# Mutating a nanobody against a DUF3263 domain-containing protein

Target, a DUF3263 domain-containing protein: MALGGEESEQRRRFADSLRHADVSIEELWLRYFTLGGHAGQFEVEAYIHGAIALPALQRDILAHALNERLDELHSGAPRAPYSVDSPREAPDQTPDDEAGGQAGGGPEKESGER

Starting nanobody, numbered sequentially along its chain: QVQLQESGGGLVQAGGSLRLSCAASGSTSSITSMGWYRQAPGKQRELVAVIIRETPAYADSVKGRFTISRDNAKNTVYLQMDSLRPEDTAVYYCNAISSSSPFEEYWGQGTQVTVSS

Predicted structure:
Amino acid sequence: MALGGEESEQRRRFADSLRHADVSIEELWLRYFTLGGHAGQFEVEAYIHGAIALPALQRDILAHALNERLDELHSGAPRAPYSVDSPREAPDQTPDDEAGGQAGGGPEKESGER
Amino acid sequence: QVQLQESGGGLVQAGGSLRLSCAASGSTSSITSMGWYRQAPGKQRELVAVIIRETPAYADSVKGRFTISRDNAKNTVYLQMDSLRPEDTAVYYCNAISSSSPFEEYWGQGTQVTVSS
Repeated sequence: MALGGEESEQRRRFADSLRHADVSIEELWLRYFTLGGHAGQFEVEAYIHGAIALPALQRDILAHALNERLDELHSGAPRAPYSVDSPREAPDQTPDDEAGGQAGGGPEKESGER
Repeated sequence: QVQLQESGGGLVQAGGSLRLSCAASGSTSSITSMGWYRQAPGKQRELVAVIIRETPAYADSVKGRFTISRDNAKNTVYLQMDSLRPEDTAVYYCNAISSSSPFEEYWGQGTQVTVSS
């Protein structure tokens, strides 16, 4: 199955951020696992190379693990993006309507304080 | 620092075979994975195959046709490409990742593979 451009961009930017972090892949995986990640270390390494896809939640947990390390280092390096930060669904409040195909009709009852 | 040198590219007919080699030199003791990526004209660079420590992984498009192997004594990775198709035409790049701090990624200069007809 061919990887989508969104996932490829998230992975590429993740790998770029990883080059600025003082963390081994084993340490990164342990952080990811502690945060509730379900993929094994081989799968995480394979994802970094682009050999396999991970579900969006697993990609985001992994991004969070890396960003925690960058915060500990007080690094000015770019943070790893989350899946909702992809160019197709840019969540940075851009007024771009091109993402209209993602008409998320999700019920609003879960987002409120209800 | 690590230097990567590819070899083995060339022109081959569809259905044929090629074997690529990539030798790593320099500070190679911390390299945990080596692999191959390719980039066809007008396309993004994509993974072909990687060997992570001793375990290979392949892109779906090459499974069953390509085989990656590694000679750790020589710090060399090989890509055996069988049943080549015109859509395999690309520049093939060797890649290596060192897991030491800082995390570092190395690339070769690339070798052209052209599959005719």

All structures and binding effects described here are computed predictions, and none has been measured.

## Mutant 1: S100T

The baseline is the best design so far, initially the starting nanobody. Its S100, in CDR3, has no stable contact with the target. What does adding a methyl group with S100T do?

Prediction: Binding is essentially unchanged. T100 only grazes target S24, probably too lightly to matter, and the baseline keeps its serine.

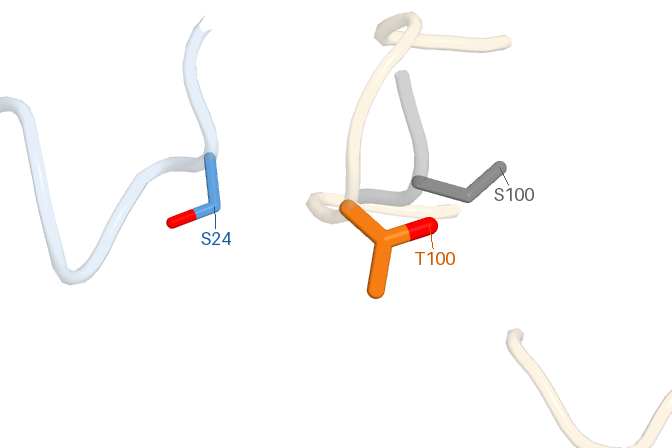
S100T beside target S24, with the old side chain in gray, the new one in orange and the target in blue. Each close-up shows one of several predicted models, with close polar atoms joined by dashes; the text follows the consensus of the predictions, so the two can differ.

## Mutant 2: I97L

Binder I97, in CDR3, rests against H49 on a target helix. Does I97L, which moves the side chain's branch point, make a difference?

Prediction: The mutation is neutral and is not kept. Leucine meets H49 just as isoleucine does, so these equally sized hydrophobic residues appear interchangeable here.

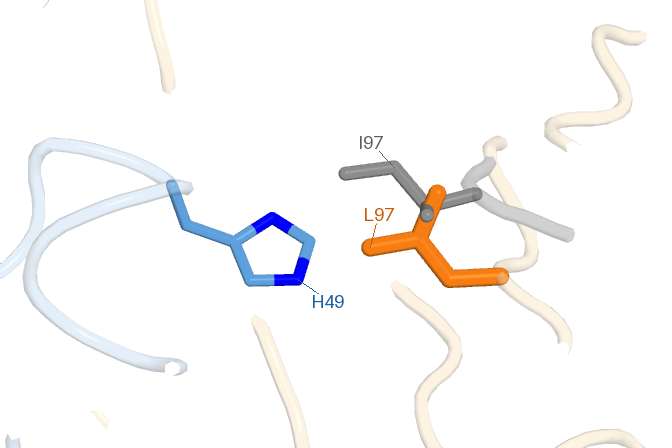
I97L beside target H49.

## Mutant 3: S101N/F103Y

In CDR3, S101 hydrogen-bonds to target D22, while F103 lies against target L18, R19 and I25. How does the more polar pair S101N/F103Y fare?

Prediction: Affinity stays about level, and so the baseline stands. N101 gives up the D22 bond and merely brushes target V23 and S24. Y103 loses R19 but retains L18 and I25, and its backbone hydrogen-bonds to that of V23. Losses and gains may cancel, with the aromatic ring preserving the hydrophobic contact.

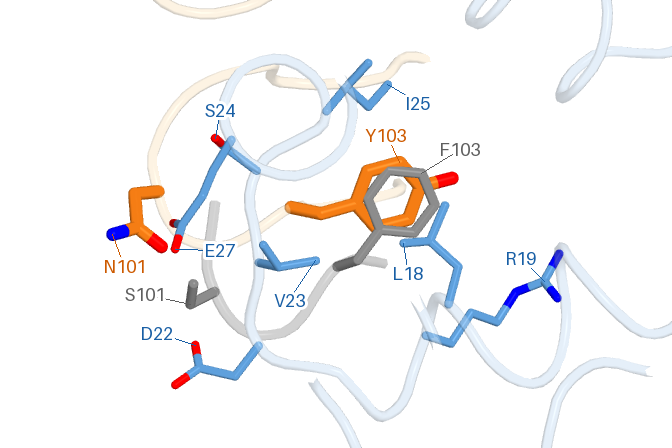
S101N/F103Y with target L18, R19, I25 and the nearby D22 to S24 loop.

## Mutant 4: R53T/S99Y

R53, in CDR2, forms a salt bridge with target E45, and S99, in CDR3, just reaches target S24. What follows when R53T/S99Y removes the charge and adds a ring?

Prediction: Binding is reduced, and the mutant cannot be placed reliably on the target. Threonine cannot make the salt bridge, and tyrosine may crowd the interface, but either mutation could be responsible.

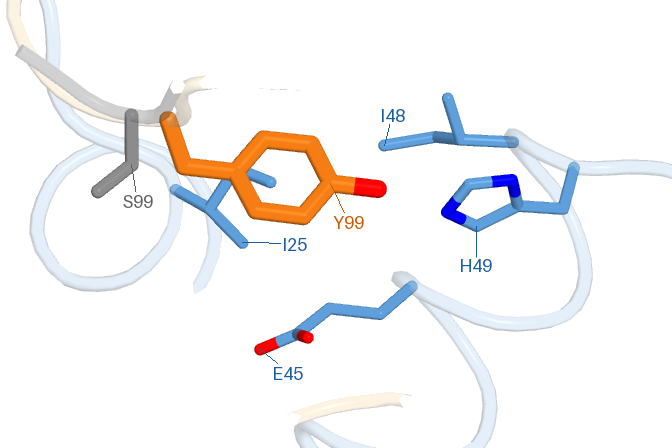
S99Y, overlaid on the baseline pose, with target I25, E45, I48 and H49.

## Mutant 5: R53S/F103P

Binder R53 pairs with target E45, and binder F103 covers target L18, R19 and I25. How does the nanobody respond to the smaller residues of R53S/F103P?

Prediction: This pair comes out behind, with no dependable binding geometry. Proline removes the aromatic ring and restricts the CDR3 backbone, while serine removes the charge. Their effects cannot be separated.

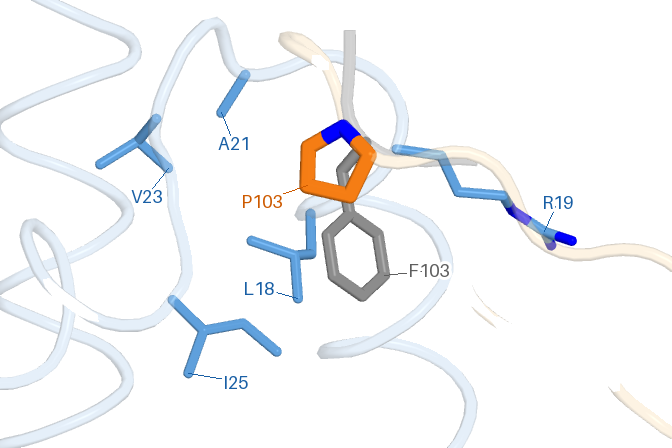
F103P, overlaid on the baseline pose, near target L18, R19, V23 and I25.

## Mutant 6: T55F/F103L

T55, in CDR2, sits against target F42, and F103 against target L18, R19 and I25. T55F/F103L adds a ring at the first site and makes the second aliphatic. What is the net effect?

Prediction: The combination weakens binding and leaves the pose uncertain. Phenylalanine may be too bulky beside F42, or leucine may cover its patch less well than a flat ring does.

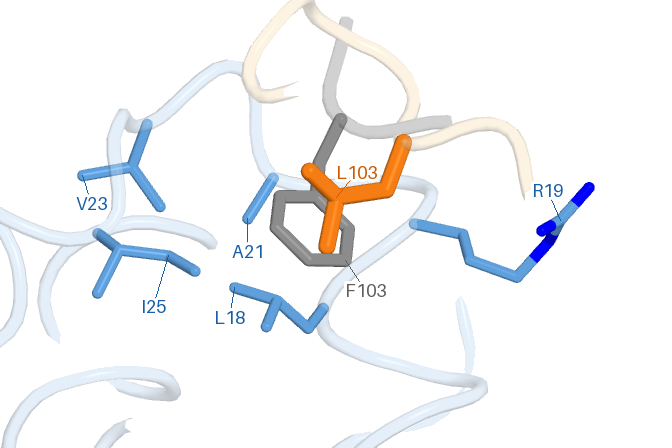
F103L near target L18, R19, V23 and I25.

## Mutant 7: P56A

P56, in CDR2, makes only glancing contact with target F42. Does replacing it through P56A matter?

Prediction: The mutation is deleterious, and no well-defined complex emerges. So faint a contact does not explain the loss. Proline's rigidity may instead hold CDR2 in a shape that presents its neighbours to the target.

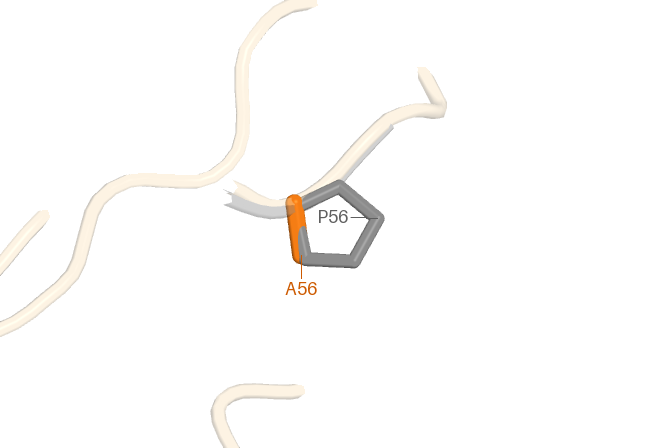
P56A, overlaid on the baseline pose, with no target residue close enough to be drawn.

## Mutant 8: S101L

Binder S101 hydrogen-bonds to D22 in a target loop. What happens when S101L puts a hydrophobic side chain there?

Prediction: Affinity falls, and the nanobody's placement becomes unclear. Mutant 3 gave up the same bond without a net penalty, so the likelier problem is a bulky, nonpolar group beside this polar loop.

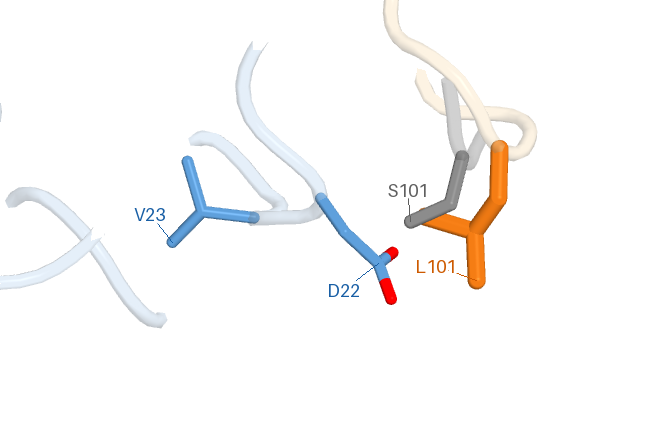
S101L, overlaid on the baseline pose, with target D22 and V23.

## Mutant 9: I97F

Binder I97 leans on target H49. How does the larger, aromatic side chain of I97F compare?

Prediction: Binding is improved, and I97F enters the baseline. F97 keeps H49 and also reaches target I25 and I48, suggesting that the ring fills space isoleucine leaves empty. Elsewhere, T32 and S33 in CDR1 gain hydrogen bonds to target E45. Binder P102 settles against target D22, while S101 loses its bond to that residue.

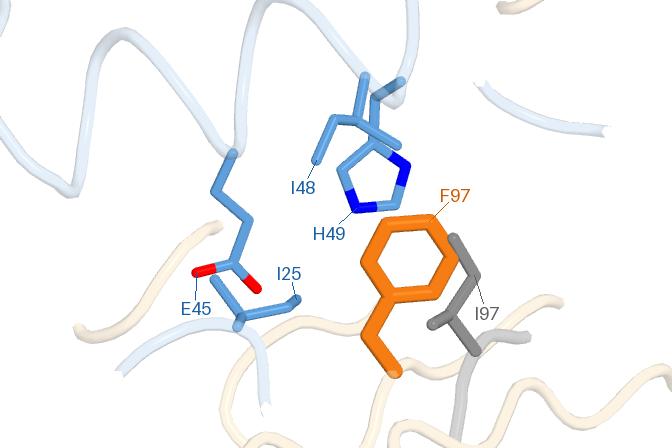
I97F with target I25, E45, I48 and H49.

## Mutant 10: R53G/A57I

In the new baseline, R53 no longer holds a stable target contact, and A57, also in CDR2, only skims target A51. What comes of shrinking one and enlarging the other with R53G/A57I?

Prediction: The pair strengthens binding greatly, and both mutations are carried forward. I57 nestles against target F42 and A51, G53 makes no lasting contact, and binder F97 loses touch with target I25. The added hydrophobic packing is a plausible cause, but glycine could also help by relaxing the loop, and neither mutation is tested alone.

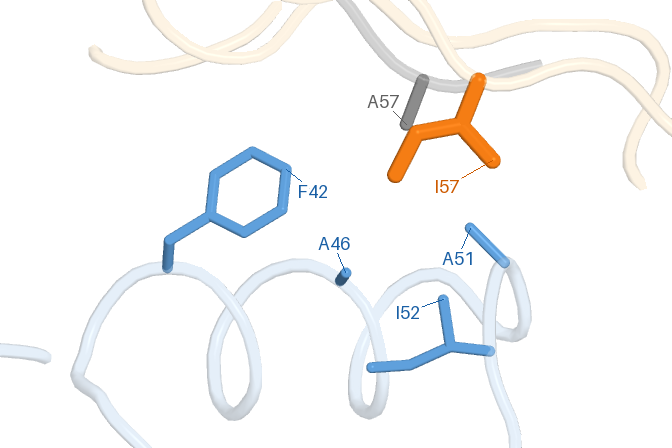
A57I with target F42, A46, A51 and I52.

## Mutant 11: F103T

Binder F103 now contacts target L18 and I25, and shares a backbone hydrogen bond with target V23. What does the small, polar replacement F103T do?

Prediction: Affinity falls steeply, with no reliable pose. Threonine could still offer the backbone bond, so the loss probably reflects the missing ring and its coverage of L18 and I25. This fits the tolerance of tyrosine in mutant 3 and the setbacks in mutants 5 and 6.

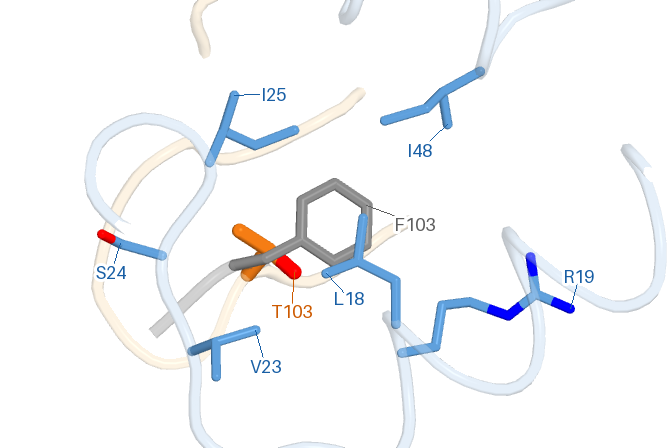
F103T among target L18, R19, V23, S24, I25 and I48.

## Mutant 12: F97K/S98V

Binder F97 lies against target E45, I48 and H49, while its neighbour S98 has no consistent contact. F97K/S98V brings a positive charge near E45 and adds a branched hydrophobic residue next door. How does it fare?

Prediction: The mutant comes out far behind, and its position on the target is unresolved. Any attraction between lysine and E45 seems insufficient to replace the ring's packing, although valine may also disturb CDR3.

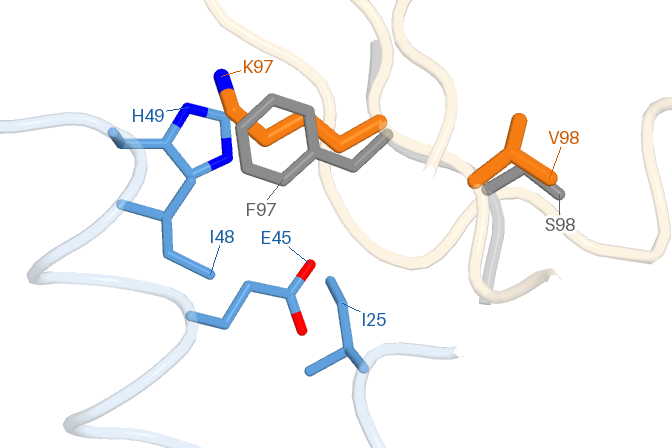
F97K/S98V, overlaid on the baseline pose, with target I25, E45, I48 and H49.

## Mutant 13: N95S

N95, at the base of CDR3, has only marginal contact with target H49. What is the effect of shortening it with N95S?

Prediction: The mutation is strongly deleterious. S95 makes no lasting target contact, the pose shifts, and binder F103 picks up target I48. These contacts hardly account for so large a loss, and asparagine may be needed to support the loop's shape.

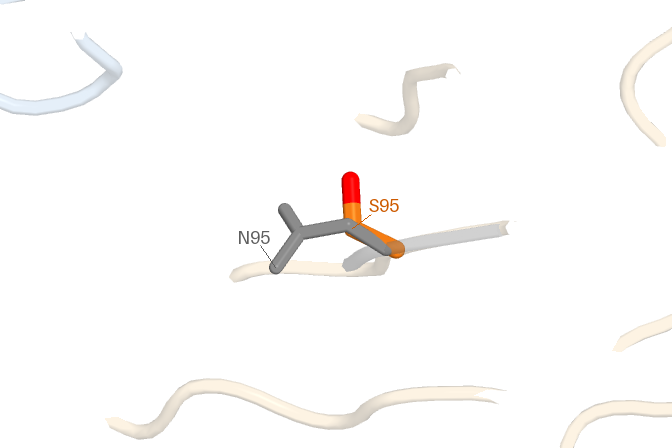
N95S, with the baseline binder overlaid on the mutant's pose and no target residue close enough to be drawn.

## Mutant 14: F97L

Binder F97 spans target E45, I48 and H49. Can a hydrophobic side chain without a ring do the same job in F97L?

Prediction: Binding is reduced. L97 retains only H49, and new contacts from binder F103 to target R19 and I48 do not make up the difference. Together with mutants 2 and 9, this suggests that the site rewards the ring's broader surface.

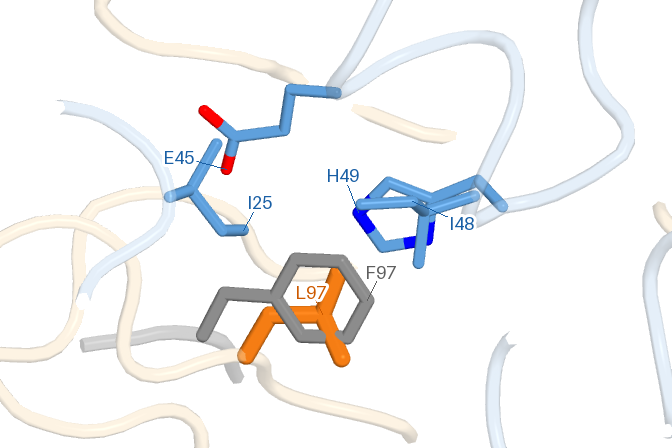
F97L with target I25, E45, I48 and H49.

## Mutant 15: F97P

F97P puts a compact, rigid residue in place of the binder ring that meets target E45, I48 and H49. What does that do to the complex?

Prediction: Binding weakens sharply. The nanobody adopts a different pose, with P97 against target H38 and L57. Losing the ring while constraining the backbone probably undermines the original fit.

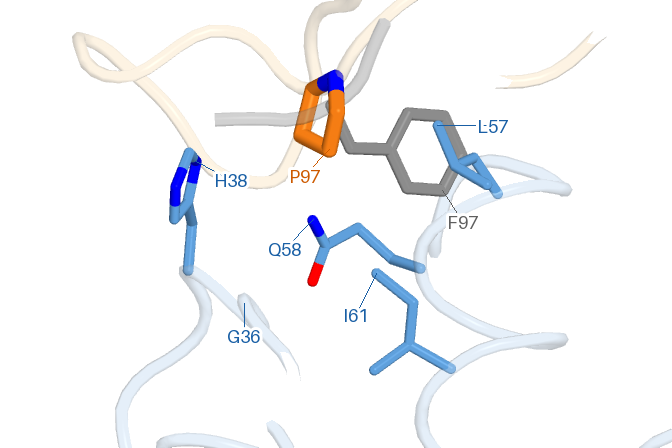
F97P, with the baseline binder overlaid on the mutant's pose, near target H38, L57, Q58 and I61.

## Mutant 16: S101Y

Binder S101 now sits lightly against target S24. S101Y keeps a hydroxyl but mounts it on a large ring. How does affinity respond?

Prediction: It falls by a wide margin, and no trustworthy pose is found. Since leucine is also unfavorable and asparagine is tolerated in mutant 3, this position seems to suit small polar residues.

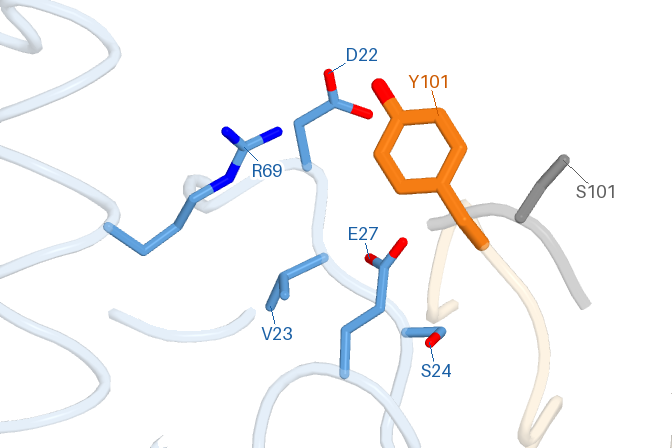
S101Y, overlaid on the baseline pose, near target D22, V23, S24 and E27.

## Mutant 17: P102T

P102, in CDR3, rests against target D22. What happens when P102T frees the backbone and introduces a hydroxyl?

Prediction: The mutation is beneficial and joins the baseline. T102 stays against D22 and hydrogen-bonds both to it and to the backbone of target V23. Binder S99 also gains a bond to the backbone of target I25. Unlike proline, threonine can donate hydrogen bonds, which likely suits this loop's acidic side chain and exposed backbone.

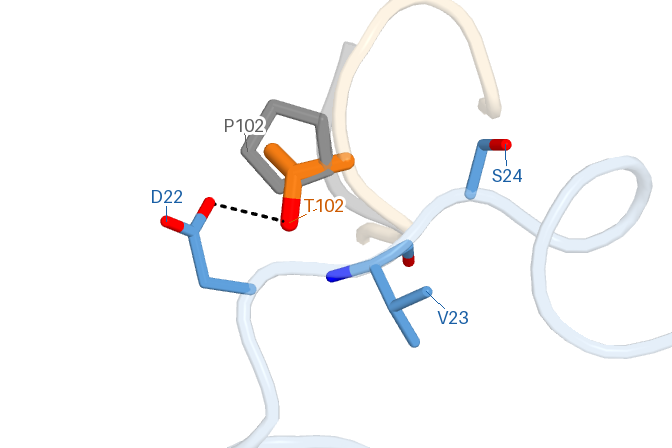
P102T with target D22, V23 and S24.

## What this target wants from a binder

The best design carries R53G/A57I/I97F/P102T. Its modelled interface is confident, and its predicted binding is far better than that of the starting nanobody.

Its sequence: QVQLQESGGGLVQAGGSLRLSCAASGSTSSITSMGWYRQAPGKQRELVAVIIGETPIYADSVKGRFTISRDNAKNTVYLQMDSLRPEDTAVYYCNAFSSSSTFEEYWGQGTQVTVSS

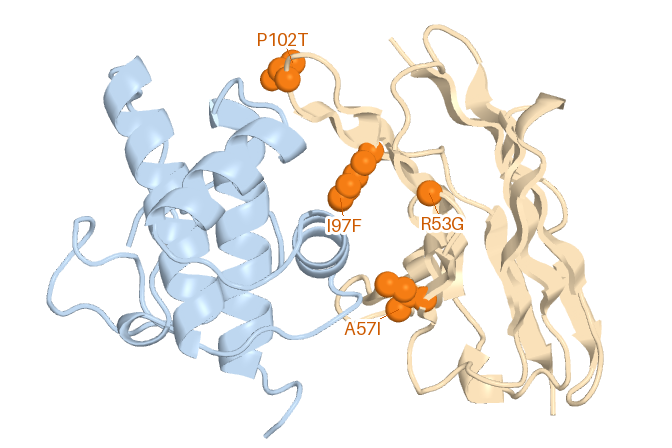
The whole final complex, with the target in pale blue, the binder in pale orange and the side chains that differ from the start as orange spheres.

At the target helix bearing E45, I48 and H49, the predictions favor an aromatic ring at binder position 97 over isoleucine, leucine or proline. Around it, binder S33 and framework Y37 hydrogen-bond to H49, binder V50 rests against it, and binder T32 and S33 bond to E45. These supporting residues are never mutated, so their importance is inferred from contacts alone.

Target F42 appears to suit hydrophobic packing, supplied by binder I52, T55 and I57, with I57 and framework L47 also covering target A51. The favored design pairs I57 with G53 and does without the original salt bridge to E45.

Along target L18 to I25, the predictions favor an aromatic residue at binder position 103 and small polar residues before it. T102 bonds to target D22 and V23, while S99, S101 and F103 bond to the target backbone. Binder E105 adds a salt bridge to target R19.

The predictions argue against bulk at binder position 101, against removing the rings at 97 and 103, and against N95S and P56A, which replace residues that scarcely meet the target but may hold the binding loops in shape.